Scientist: What is the target?

Colleague: A flowering-plant protein containing an importin N-terminal domain, possibly represented here by just that domain. The site is a largely hydrophobic helical surface with charged residues at its edges.

Scientist: The target sequence is: MECLAQLEALCERLYNSLDSAERAHAESTLKCFSVNTDYISQCQYILDNASTPYALLLASSSLLKQVTEHKLPLQLRLDIRNYIINYLATRGPDLEPFVVGSLIQLFCRVTKFGWLDDDRFREAVNELINFLSQVT

Our starting minibinder, which meets it with two helices, is: NLLEKLSSSEQKRRFFFFVMVFRYTAKKVIEYIENGGKGGDEEEFSDYLFVLILFLRAIRAVA

Colleague: All structures and binding effects here are computed, not measured. Each mutant is compared with the reference, the best design so far.

Scientist: Does F15L with F17M improve binding, or is it a liability?

Colleague: Neither; it's predicted neutral. In the binder's first helix, Leu15 keeps the target's Val135 but loses Phe131. Met17 retains the target's Ile85 and Leu88, trading Phe107 for Ala89. The starting design stays the reference.

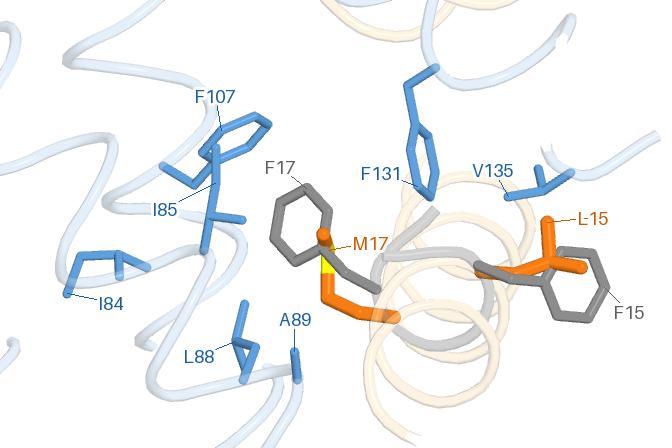
F15L and F17M near target Ile85, Leu88 and Phe131, with old side chains gray, new ones orange and target residues blue. Here and below, any dashes link polar atoms that lie close in one sampled model; the discussion ignores those that don't recur across predictions.

Scientist: Is the F16D, F18A mutant going to bind worse?

Colleague: Yes, it's predicted worse. Phe16 rests on the target's Ala89 and Pro93, and Phe18 on its Leu132. Neither replacement makes steady contact, so lost hydrophobic packing is the likely cost.

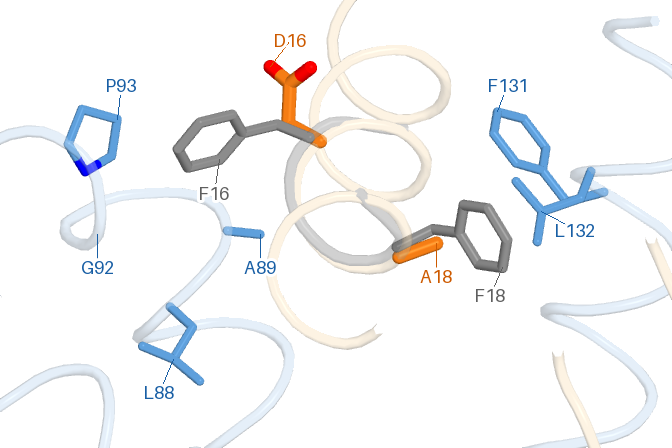
F16D and F18A near target Ala89, Pro93 and Leu132.

Scientist: Good or bad for binding: K5E with M20K?

Colleague: Bad, the model says. The binder's loop residue Lys5 only grazes the target's Gln134, while Met20 lies against its Leu88 and Ile104. Both replacements lose touch. Lysine's charge probably suits that nonpolar patch poorly.

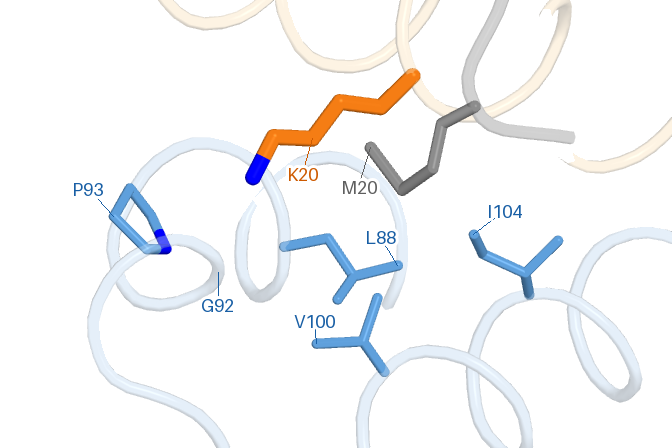
M20K near target Leu88 and Ile104.

Scientist: Is the R14K, T25S mutant predicted to be the better binder?

Colleague: No, predicted worse. Before and after, binder position 14 merely brushes the target's Phe131, and position 25 its Ile104 and Cys108. The contacts don't explain the drop.

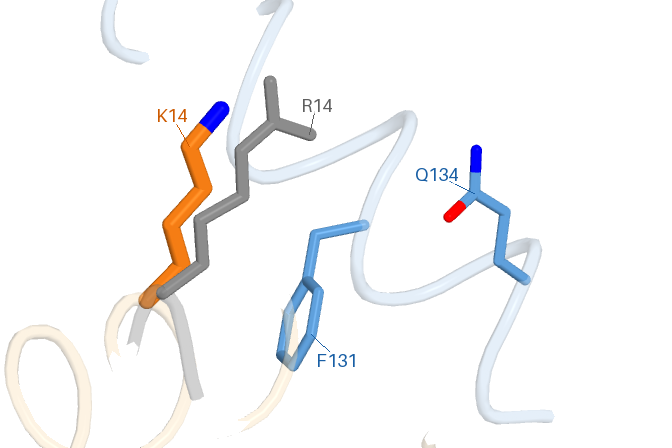
R14K near target Phe131 and Gln134.

Scientist: What's the binding outcome of F17M with F18Y?

Colleague: A predicted improvement, and this becomes the reference. Met17 again trades the target's Phe107 for Ala89. Tyr18 leaves the target's Leu132 to lie against Ala124, Glu127, Leu128 and Phe131, hydrogen-bonding to Glu127. The binder's Arg14 also gains a hydrogen bond to the target's Asn86. Tyrosine plausibly suits a hydrophobic patch with an acidic rim, though neither substitution is tested alone.

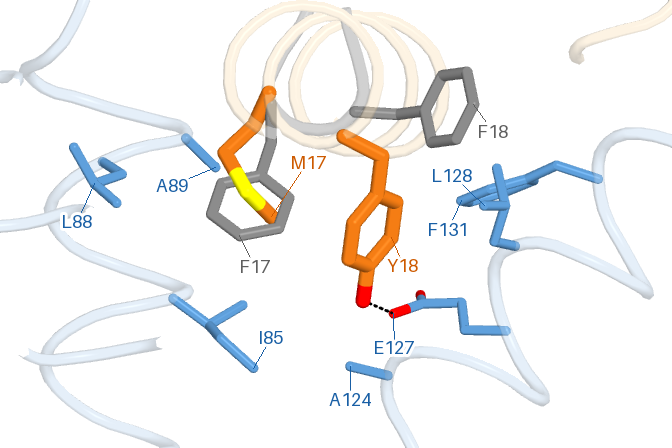
F17M and F18Y near target Leu88, Ala89, Glu127 and Phe131.

Scientist: Does Y24E with D47E help binding or hurt it?

Colleague: It hurts badly in the prediction. Glu24 still touches the target's Gly101 and Ile104, but puts charge on a nonpolar surface. In the second helix, Asp47 forms salt bridges with the target's Arg109 and Lys112; the longer Glu47 keeps only the Arg109 bridge. The binder's Tyr18 also loses its hydrogen bond. Either substitution could be responsible.

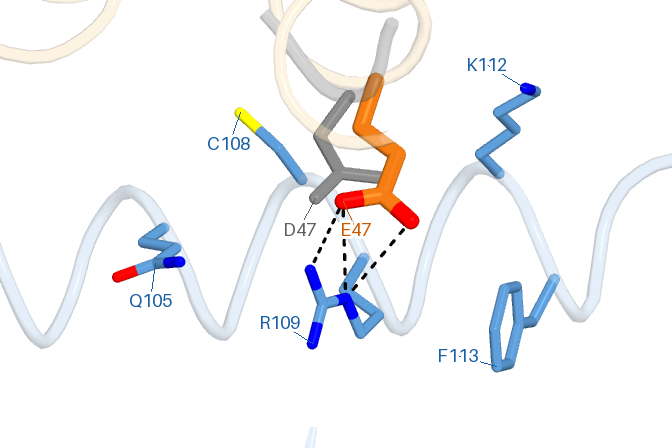
D47E near target Arg109 and Lys112.

Scientist: Will the R13I, F50R mutant bind worse?

Colleague: Yes, far worse by the model. Ile13 touches the target's Ala89 just as arginine does. Phe50 spans the target's Thr111, Lys112 and Trp115, whereas Arg50 keeps only Lys112. Losing aromatic packing while bringing like charges together may explain it.

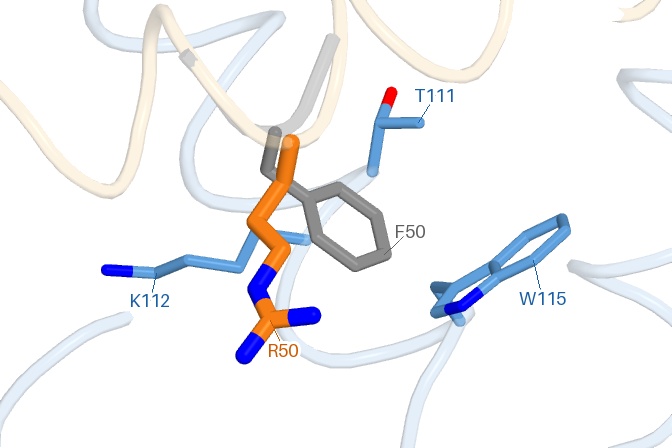
F50R near target Thr111, Lys112 and Trp115.

Scientist: Is D47S with F50P good or bad for binding?

Colleague: Very bad, as predicted. The model finds no reliable bound arrangement, so I can't describe new contacts. The pair removes Asp47's charge and Phe50's ring, and proline may disrupt the binder's second helix.

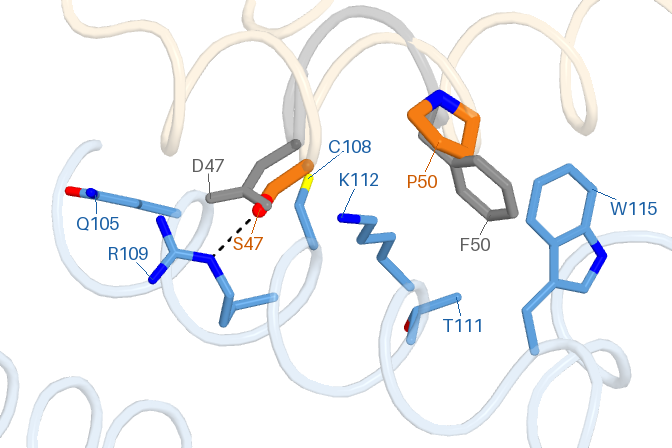
D47S and F50P near target Arg109, Lys112 and Trp115.

Scientist: Is the E44Q, Y48L mutant predicted to bind better?

Colleague: No, predicted comparable, so the reference stands. Both second-helix positions still touch the target's Gln105, and Leu48 adds its Cys108. Neither the charge at 44 nor the ring at 48 seems essential.

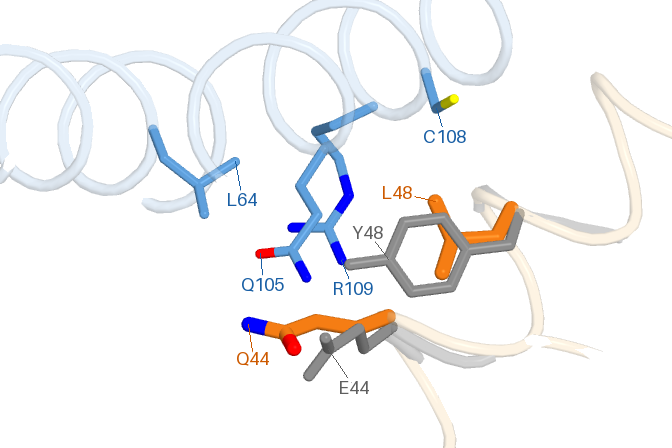
E44Q and Y48L near target Gln105 and Cys108.

Scientist: What's the outcome of Y48F with L52Y?

Colleague: An improvement in predicted binding, and both substitutions join the reference. Phe48 keeps the target's Gln105 and adds Ile104, which may welcome a less polar ring. Binder position 52 makes no lasting target contact as either residue, but could act indirectly, so the credit can't be divided.

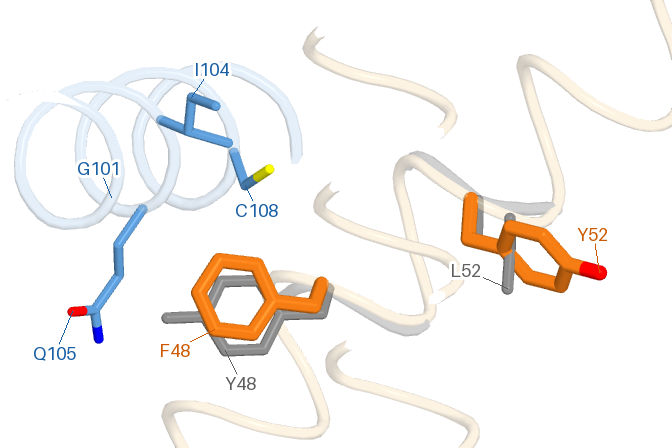
Y48F and L52Y with target Ile104 and Gln105.

Scientist: Does Q11E with S46A improve binding, or is it a liability?

Colleague: Neither; it's modelled as neutral and isn't kept. Binder position 11 stays against the target's Phe131. Ala46 gives up serine's hydrogen bond to the target's Lys112, which appears dispensable, though the binder's Leu2 and Leu6 gain contact with target Val135 and might compensate.

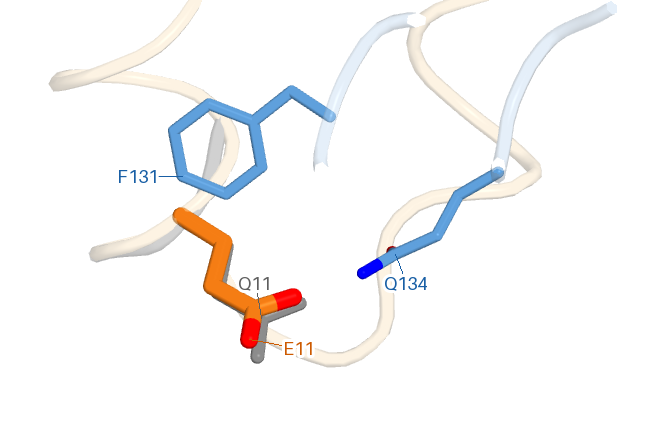
Q11E near target Phe131 and Gln134.

Scientist: Is the Q11E, Y18F mutant going to bind worse?

Colleague: Yes, that's the prediction. Glu11 still touches the target's Phe131, and Phe18 keeps tyrosine's neighbors but cannot hydrogen-bond to the target's Glu127. Since Q11E is tolerated alongside S46A, the missing hydroxyl is the likelier cause.

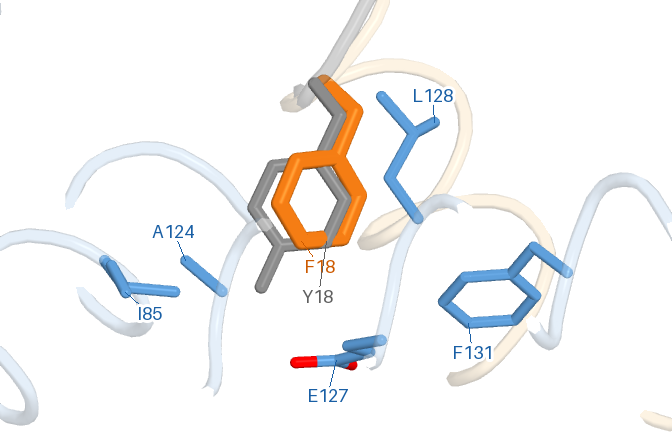
Y18F near target Glu127, Leu128 and Phe131.

Scientist: Good or bad for binding: R13S with V62A?

Colleague: Predicted bad. Ser13 still meets the target's Ala89. At the end of the binder's second helix, Val62 touches the target's Leu132 and Thr136, while alanine reaches only Leu132. Shrinking either side chain may thin the packing.

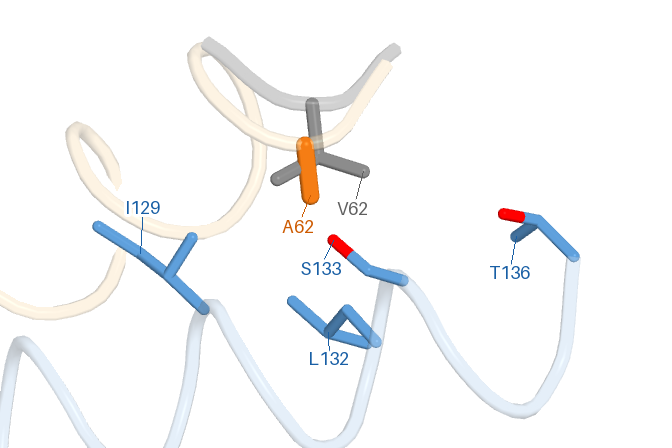
V62A near target Leu132 and Thr136.

Scientist: Is the F50D, L54I mutant predicted to be the better binder?

Colleague: No, predicted worse. Ile54 preserves leucine's contacts with the target's Trp115 and Val125. Asp50 keeps the target's Lys112 but loses Thr111 and Trp115. With either charge at binder position 50, that packing disappears, suggesting the ring matters.

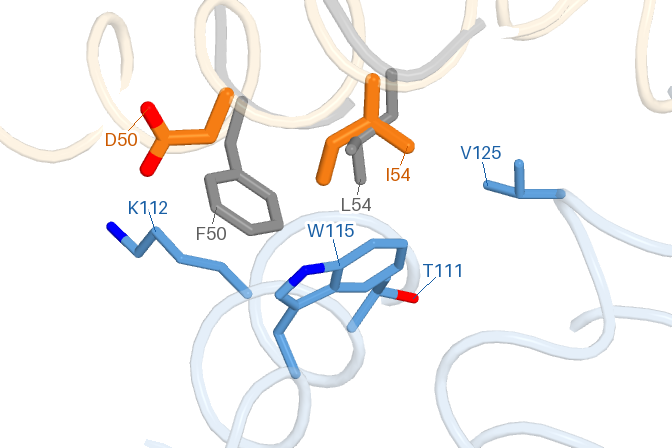
F50D and L54I near target Lys112, Trp115 and Val125.

Scientist: What's the binding outcome of D47Q with I59V?

Colleague: A large predicted reduction. Gln47 hydrogen-bonds to the target's Arg109, but being uncharged, forms no salt bridge there or with Lys112. Val59 retains isoleucine's contact with the target's Leu132. The lost charge is the likelier cause, although some packing elsewhere goes too.

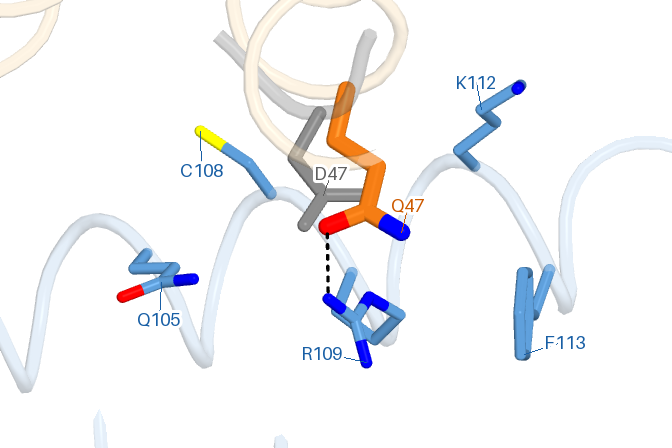
D47Q near target Arg109 and Lys112.

Scientist: Does L3I with M17Y improve binding, or is it a liability?

Colleague: It's a major liability in the model. The binder's loop position 3 has no steady target contact either way, and Tyr17 touches the target's Ile85, Leu88 and Ala89 just as methionine does. The contacts leave this unexplained. Since the starting design has phenylalanine there, the hydroxyl may be more troublesome than the ring.

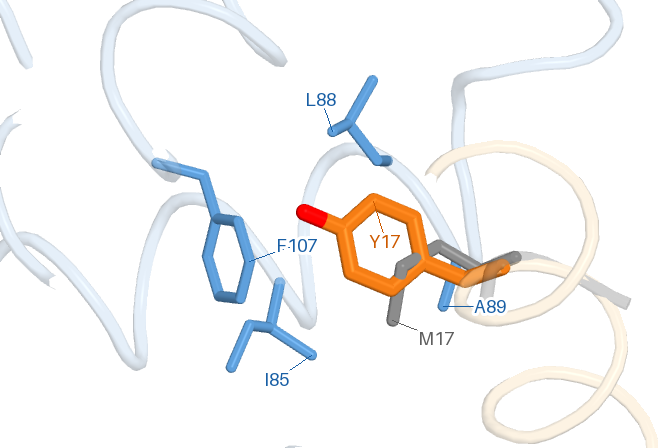
M17Y near target Ile85, Leu88 and Ala89.

Scientist: Which design comes out best?

Colleague: The one carrying F17M, F18Y, Y48F and L52Y, predicted to bind better than the start, with a confidently modelled interface: NLLEKLSSSEQKRRFFMYVMVFRYTAKKVIEYIENGGKGGDEEEFSDFLFVYILFLRAIRAVA

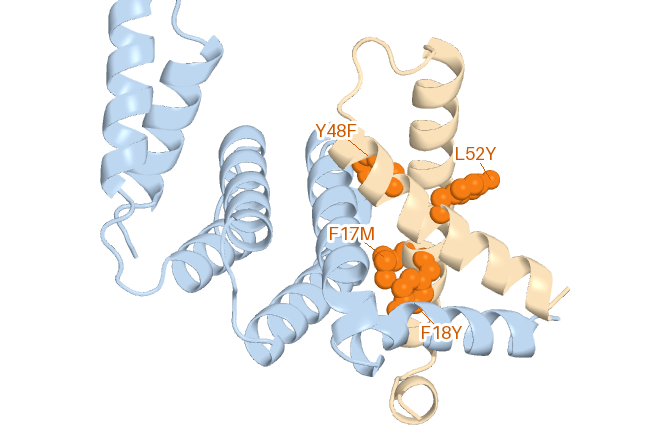
The final complex, with the target pale blue, the binder pale orange and side chains differing from the start as orange spheres.

Scientist: So what does this target want from a binder?

Colleague: Substitutions come in pairs, so single-position lessons are inferences. On the binder's first helix, the predictions favor nonpolar side chains such as Met17 and Met20 against the target's Leu88 patch, a ring at 24 over its Ile104, and Tyr18, whose hydroxyl reaches its Glu127.

On the second helix, they favor Asp47 between the target's Arg109 and Lys112, Phe50 against its Trp115, Phe48 by its Ile104, and enough hydrophobic bulk at 62 to cover its Leu132 and Thr136. Binder positions 11, 44 and 46 look more forgiving.

They argue against charges at binder positions 16, 20, 24 and 50, tyrosine at 17, proline within the second helix, and replacing Asp47, even with glutamate.